# Charge, grease and a long tail: designing a binder for YbeY

The target is the endoribonuclease YbeY from *Chloroflexus aurantiacus*, and the chosen site poses a mixed chemical problem. A greasy patch (L52, F56, F68) lies near a loop crowded with acids (D70, D71, D74), with F77 just beyond. Further acids, among them E6, E38, D64, D89, E111 and D127, are scattered around the site, and histidines H118, H122 and H128 line another part of it. A binder has to cover the grease and answer the charge at once.

Target sequence: MIYTIEVQLDEGITADSELVERAAAAVLAAEQMPEGCEVGIRITTDDELHRLNRDFRGVDAPTDVLSFADDGHDSRFVVAPDQPRYLGDIAISYQRVLAQAAEYGHSPARELAYLTVHGVLHLLGYDHEQGPAEAARMRTREEEIMTILGLPRE

The starting binder has three helices and a long C-terminal tail, which begins at residue 68.

Starting binder: MTVDEFIEEFLKFFKKFGFPLRRFFKRAYKEMMKLIEENEGNEEKVLEELEEFFDEFEEDLERRKKRIKASSSSSSGSSEDLSRR

Here is the predicted structure of the unmutated complex.
């Protein structure tokens, strides 16, 4: 694999980490990202996502995925440009994966892959909150990548 | 605030954030320790530099916090999730 996808599962979670790796890599490949790009992904709980949402975004509400982009600007804390390009981190609630899969009537694997794709697209600058055109652009891209993964919308 | 107290404050931030932005925090820790070492023997200068360091760190962290994205709007459970059907 020409990308580095670090997947961490919290204790007691039995999610398909190989699928998460493939989904993230598929996004990076589809977006023609250079070799050596890195993404960190943590599969964790509702409680942890709630805490992260509250502590980092000031939103005291549940969420299913959070994307923490690591985009460099001129500061003493910027990673040097000649190092592997670290794109950022993603946290996903596996409890939300299972609940949403059941609610939507598709497999937990499809939902896990979808949230992974969604999260990585955010790291790359897609933002569905910037208006209807941007939302449609992101949704179209998500569907294209899910099709590449063999998990199309049904 | 003492040098040790500055280090303890930074480690509290690192513990709180644990996973996300790990490389930002690791770089910041490295820069903090370098600053302390380079000014070894001049505690007043170390403390002055640490205050500046924390101001810069907090500004950078706040900028990064503003870039954090969720699957939906600031409220959870959006209609967009249902449209994935």

Everything below, structures and binding effects alike, is computed from models and has not been measured. Each mutant carries several swaps and is compared with the incumbent, the best design up to that point.

## R67H, I68W, R84Y

At the end of helix 3, R67 formed a salt bridge with the target's D71. Next to it, I68 opened the tail by packing on F56, R57 and F68. Near the tail's end, R84 paired with E111 and packed on Y114.

This mutant was predicted to destabilize the complex, so the starting design stayed the incumbent. W68 kept its predecessor's contacts and added hydrogen bonds to R57 and A69, while Y84 packed on Y114 and R139. H67, however, made only slight contact around D71. Losing that salt bridge probably contributed, since histidine is a weaker partner for an acid than arginine.

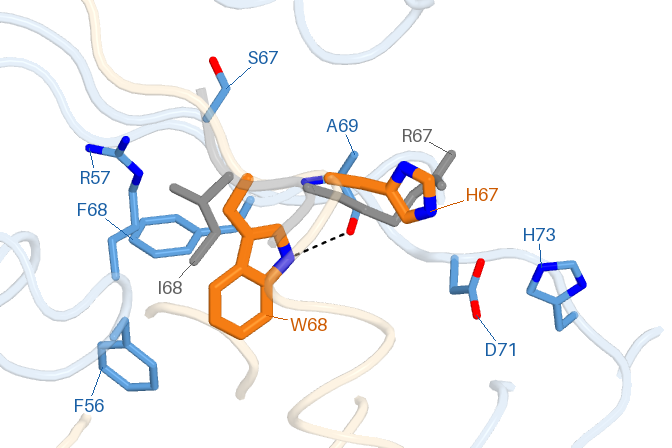
Binder swaps I68W and R67H near target residues F56, R57, F68, A69 and D71, with the old side chains in gray, the new ones in orange and the target's residues in blue. Dashes in these pictures mark polar contacts in a single prediction; the text follows the consensus of the predictions, so the two can differ.

## I68V, S71G, R84P

I68 again started from its greasy pocket. S71, in the tail, packed on H118, and R84 held its salt bridge with E111.

The combination was predicted to be beneficial, and it became the new incumbent. V68 kept all of the isoleucine's contacts, G71 paired backbone to backbone with V65, and P84 only grazed R139 and R153. Elsewhere, the binder's R85 gained a salt bridge with D64. That new pairing of opposite charges may have helped, though the three swaps can't be separated.

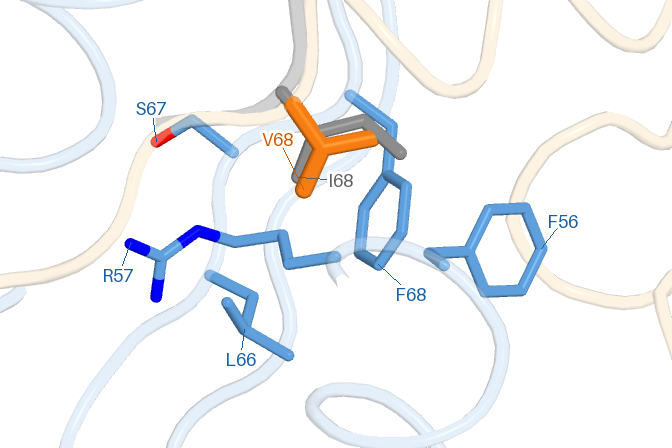
Binder swap I68V against target residues F56, R57 and F68.

## R23Y, D60W, A70E

On helix 2, R23 formed a salt bridge with E38 and packed on Y86. On helix 3, D60 hydrogen-bonded to S75 and packed on F77. A70, in the tail, rested on R57.

The model predicted this mutant to be severely damaging, and the incumbent held. It gave no reliable placement for the new side chains, so contacts can't explain the result. Removing the positive charge opposite E38 is one possible cost.

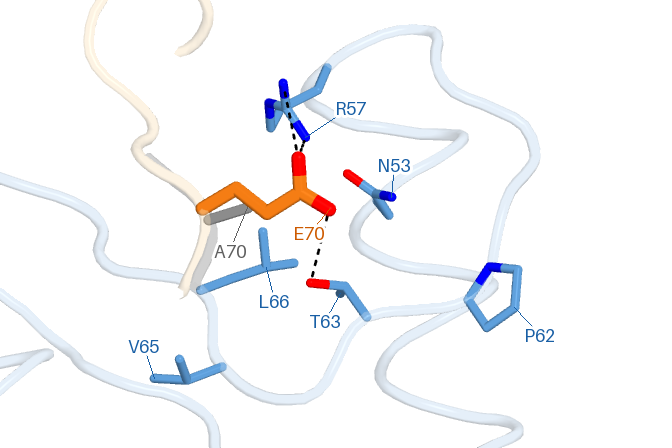
Binder swap A70E in the neighborhood of target residues R57, T63 and V65.

## E56L, A70S, G71K

E56, on helix 3, formed a salt bridge with R76 and packed on R76 and F77. A70 touched R57, and G71 held its backbone pairing with V65.

These swaps were predicted to be deleterious together, and the incumbent was kept. S70 gained a hydrogen bond to R57. K71 reached a salt bridge with D64 and packed on V65, L115 and H118, but the backbone pairing was gone. L56 still packed on R76, yet an uncharged leucine can't answer that arginine's charge, which is a likely part of the loss.

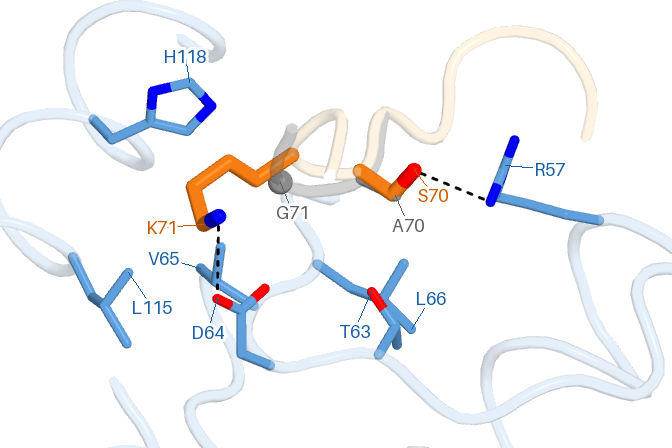
Binder swaps G71K and A70S beside target residues R57, D64, V65 and H118.

## E56R, L82F, R85E

E56 was again the partner of R76, while L82, in the tail, had no steady contact. R85, near the C-terminus, did far more: it made salt bridges with D64 and E111, packed on Y104 and Y114, and hydrogen-bonded through its backbone to H106 and R110.

The mutant was predicted to destabilize the complex and was not carried forward. The binder shifted on the target, and none of the three new side chains found a steady contact. Charge is the probable culprit, since R56 would face an arginine and E85 would face acids.

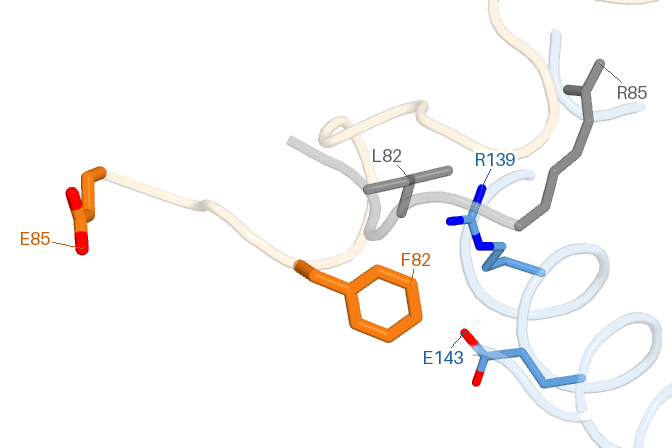
Binder swaps R85E and L82F near target residues R139 and E143, with the old binder laid onto the new pose.

## F24M, R64M, R85M

F24, on helix 2, packed on F77. R64, on helix 3, formed a salt bridge with D70, and R85 kept its wide set of contacts at the tail's end.

Here too the prediction was damaging, and the incumbent stood. The pose shifted again: M24 lost its contact, M64 only packed on D70, and M85 moved to R153 and E154. Methionine carries no charge, so it could not replace the arginines' salt bridges, a likely reason for the drop.

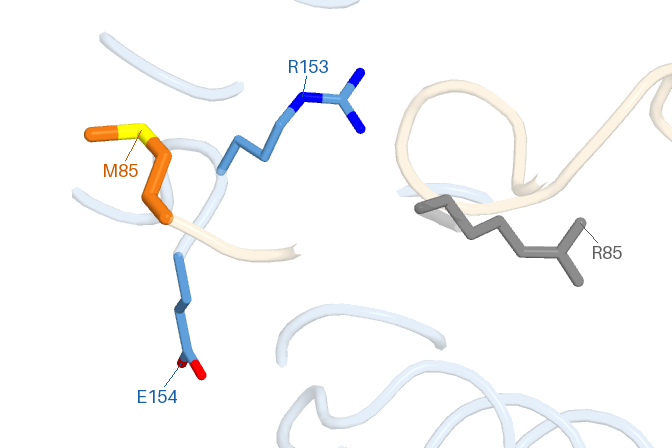
Binder swap R85M near target residues R153 and E154, with the old binder laid onto the new pose.

## K16R, E56D, R67K

On helix 1, K16 packed on D55 and hydrogen-bonded to R51 through its backbone. E56 held R76, and R67 held D71.

This set was predicted to be neutral, so the incumbent remained. R16 kept both contacts and added a salt bridge with D55, while D56 and K67 preserved the old salt bridges. Each swap conserved its charge, which probably explains the small effect.

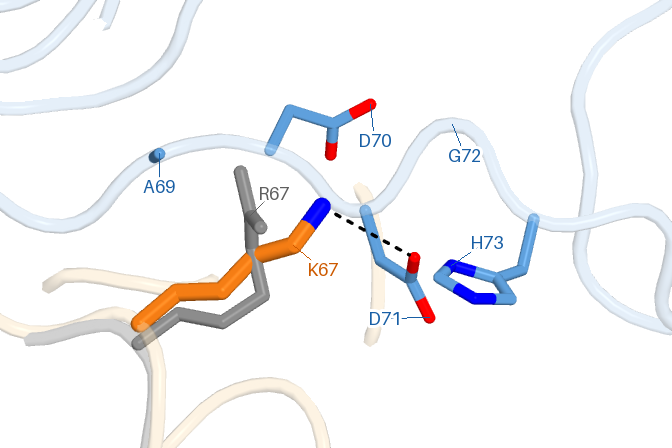
Binder swap R67K facing target residues D70, D71 and H73.

## F19S, R64K, A70P

F19, in the loop between helices 1 and 2, packed on R42. R64 paired with D70, and A70 touched R57.

The complex was predicted to be stabilized, and this mutant took over as the incumbent. S19 hydrogen-bonded to R42, and K64 formed salt bridges with D71 and D74. P70 packed on E129, and its backbone hydrogen-bonded to H118 and H122. Some packing on F77 was lost from helices 2 and 3. K64's pairing with two acids may have outweighed that, but no single swap can take the credit.

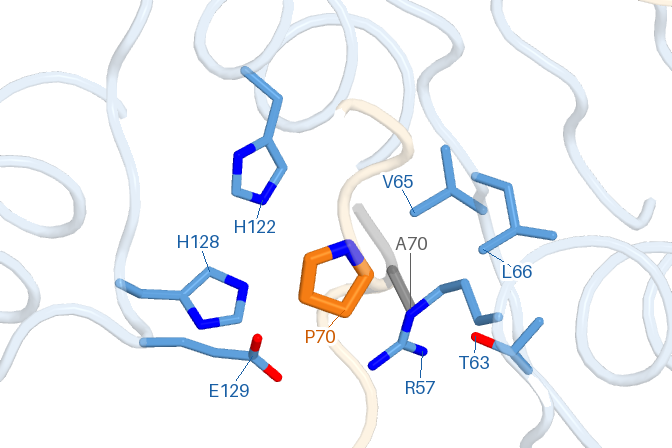
Binder swap A70P near target residues R57, H122, H128 and E129.

## S19Y, R23I, R85Y

S19 hydrogen-bonded to R42, R23 paired with E38 and packed on Y86, and R85 bridged D64 and E111 from the tail.

Predicted to be deleterious, the trio left the incumbent in place. Y19 packed on R42, and I23 kept only Y86. Y85 packed on H106 and Y114 and hydrogen-bonded to E111. The likely cost is the loss of two positive charges that had faced acids.

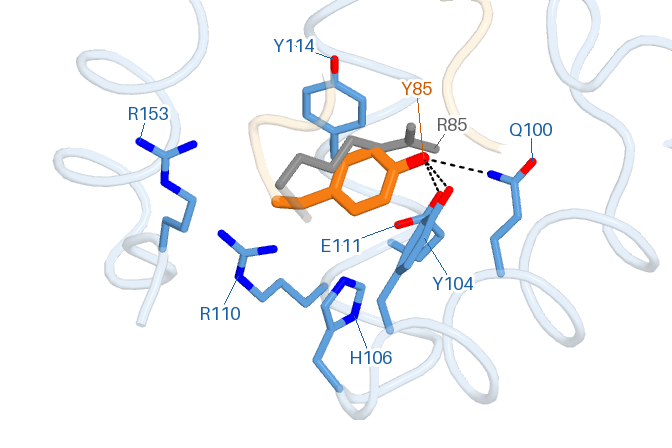
Binder swap R85Y among target residues Y104, H106, E111 and Y114.

## F53M, D60A, R85H

F53, on helix 3, packed on R76. D60 hydrogen-bonded to S75 but sat close to D74, a like charge. R85 was still the tail's anchor on D64 and E111.

The swaps were predicted to be tolerated, with no real change, and the incumbent was retained. M53 packed on R76 and F77, and A60 barely met F77. H85 packed on Y104, E111 and Y114 and hydrogen-bonded to E111. Removing the repulsion between D60 and D74 may have offset some of the lost contacts.

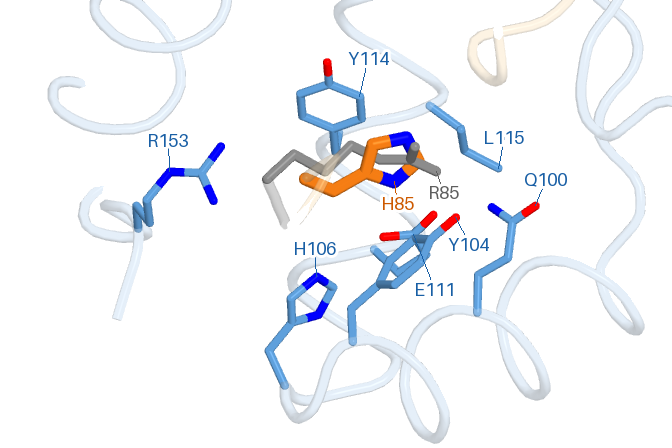
Binder swap R85H among target residues Y104, E111 and Y114.

## R27L, F53I, R63S

R27, on helix 2, formed a salt bridge with D74 and packed on F77. F53 lay on R76. R63, on helix 3, paired with D71 and hydrogen-bonded to the backbone of H73.

A large destabilization was predicted, and the incumbent held. L27 packed on F77 and V78, I53 moved to F77, and S63 made no steady contact. Two positive charges had vanished from beside the acidic loop, which probably accounts for much of the loss.

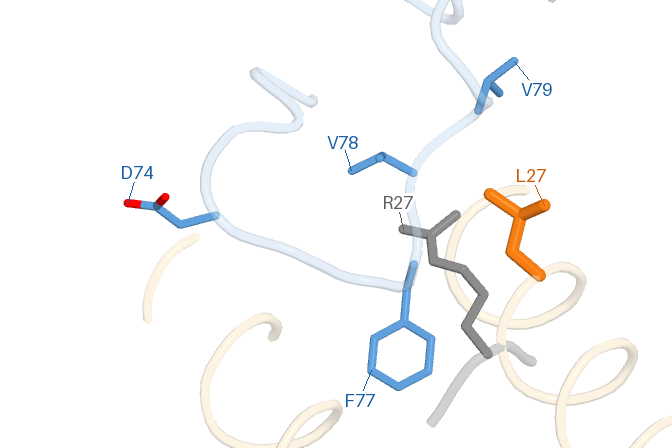
Binder swap R27L near target residues D74, F77 and V78.

## K16Y, E52Y, R85W

K16 packed on D55, with its backbone bonded to R51. E52, on helix 3, only skimmed R76, and R85 kept its salt bridges with D64 and E111.

The prediction was damaging, and the incumbent went unchanged. Y16 kept the backbone bond but lost D55, and Y52 still skimmed R76. W85 packed on R110, Y114 and M146. Tryptophan offers a broad surface but no positive charge for the acids, a plausible weakness.

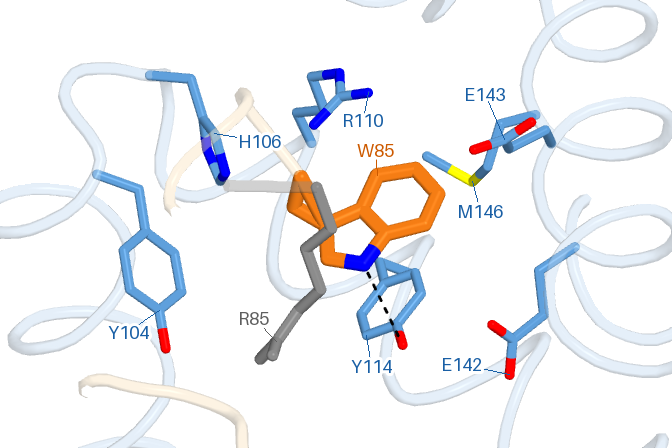
Binder swap R85W near target residues R110, Y114 and M146.

## F53E, K69S, P84W

F53 packed on R76. In the tail, K69 paired backbone to backbone with S67, packed on H122 and formed a salt bridge with D127, while P84 barely met R153.

Together these swaps were predicted to be strongly deleterious, and the incumbent stayed. E53 gained a salt bridge with R76, but E56 lost its own. W84 packed on Y114 and R139. S69 kept the backbone pairing and H122, but serine has no charge to offer D127, which likely hurt.

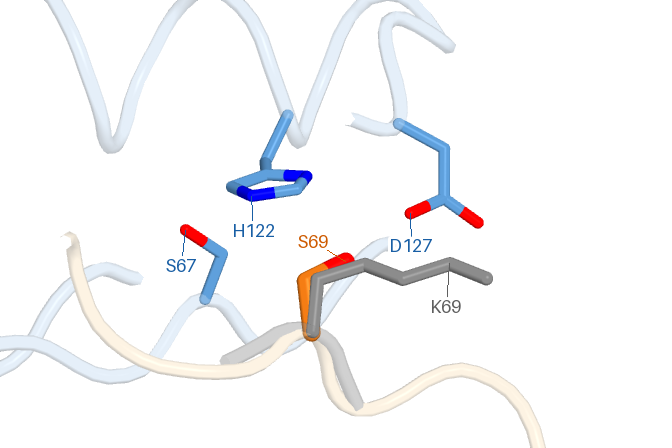
Binder swap K69S beside target residues S67, H122 and D127.

## V46A, G71S, S72Y

V46, on helix 3, had no steady contact. G71's backbone bonded to V65 and H128. S72 packed on H118 and hydrogen-bonded to D64, with further backbone bonds to D64 and H118.

The net effect was predicted to be neutral, so the incumbent was not replaced. S71 hydrogen-bonded to D64 in place of the backbone bonds. Y72 packed on H118, H128, R139 and E142, and hydrogen-bonded to E142 and the backbone of R139. The larger tyrosine's new contacts may have balanced those lost.

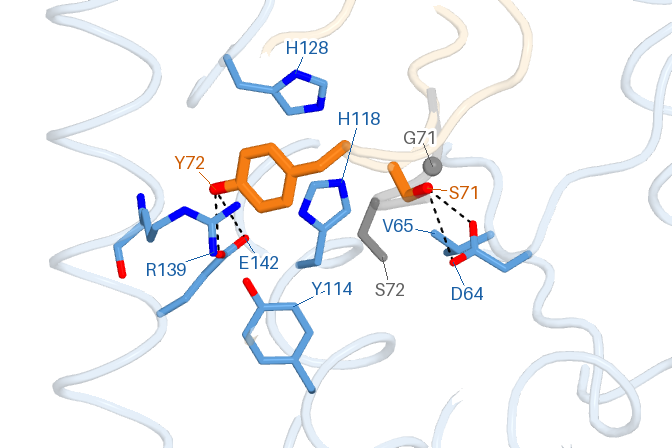
Binder swaps S72Y and G71S near target residues D64, H118, H128, R139 and E142.

## R22M, R27F, V68I

R22, at the start of helix 2, formed salt bridges with E6 and D89. R27 paired with D74 and packed on F77, and V68 filled the pocket of F56, R57 and F68.

The mutant was predicted to be far less stable in complex, and the incumbent persisted. I68 kept every contact of V68, and F27 packed on F77 and V79, but M22 touched nothing steadily. The loss of both arginines' charges is the likelier cause.

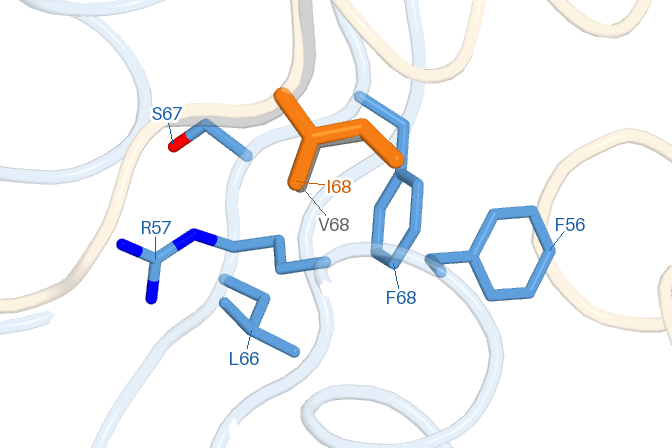
Binder swap V68I against target residues F56, R57 and F68.

## R22N, E52Q, F53Y

R22 bridged E6 and D89, E52 skimmed R76, and F53 packed on R76.

This was predicted to be highly damaging, and the incumbent stayed put. The new side chains could not be placed with confidence, so there are no contacts to interpret. Asparagine's lack of charge opposite E6 and D89 is a possible factor.

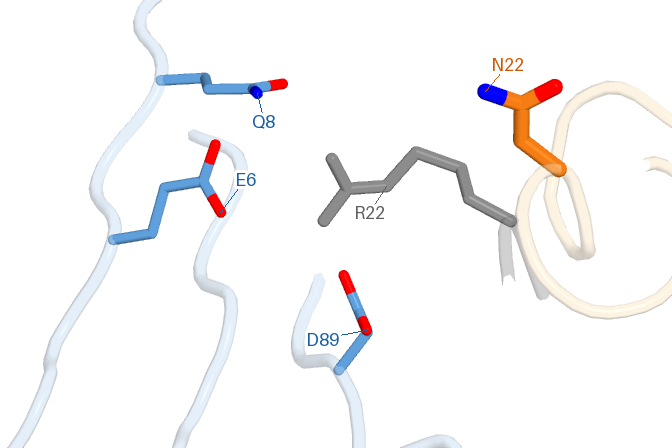
Binder swap R22N near target residues E6, Q8 and D89, with the variant laid onto the earlier design's pose.

## L21D, K69D, S72Y

L21, in the loop before helix 2, packed on F56. K69 formed its salt bridge with D127, and S72 bonded to D64 and H118.

A severe loss of stability was predicted, leaving the incumbent as it was. Y72 packed on Y114, H118, H128, R139 and E142 and hydrogen-bonded to E142. D21 sat close to D89 and D69 close to D127, so repulsion between like charges probably contributed.

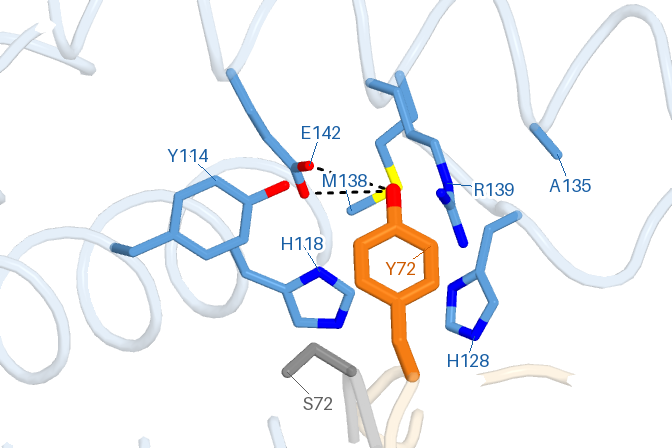
Binder swap S72Y near target residues Y114, H118, H128, R139 and E142.

## The final design

The best design overall is the mutant that introduced F19S, R64K and A70P, built on I68V, S71G and R84P. It is predicted to be a large improvement on the start.

Final binder: MTVDEFIEEFLKFFKKFGSPLRRFFKRAYKEMMKLIEENEGNEEKVLEELEEFFDEFEEDLERKKKRVKPGSSSSSGSSEDLSPR

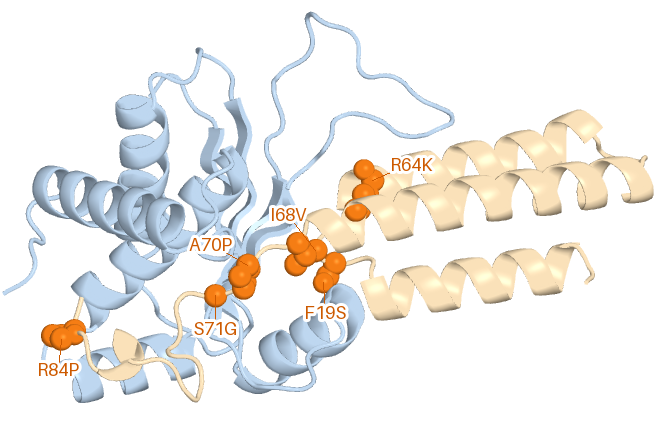
The whole final complex, with the target in pale blue, the binder in pale orange and the side chains that differ from the start as orange spheres.

## What this target wants from a binder

The predictions favor positive charge wherever the binder meets the target's acids. R22 and R23 answer E6, E38 and D89; R27, R63, K64 and R67 surround the acidic loop; K69 meets D127. Uncharged swaps at these positions always came in losing combinations, as did R67H and K69D, while R67K was tolerated and R64K came with a gain. At 85, arginine looks best: glutamate, methionine, tyrosine and tryptophan all appeared in weaker mutants, and only histidine appeared in a neutral one.

E56 has the opposite job. Facing R76, it seems to need an acid, since aspartate was tolerated while leucine and arginine came with losses.

The greasy patch wants modest aliphatic side chains. V68 fits F56 and F68, isoleucine makes the same contacts, and tryptophan showed no benefit. L21 should probably stay greasy too.

In the tail, P70 and G71 suit backbone bonding near V65 and the histidines, though serine at 71 was tolerated in company. What to avoid above all is an acid beside the target's acids, or a greasy or aromatic side chain where an arginine or lysine already holds a salt bridge. Because swaps came in groups, these are leanings rather than isolated effects.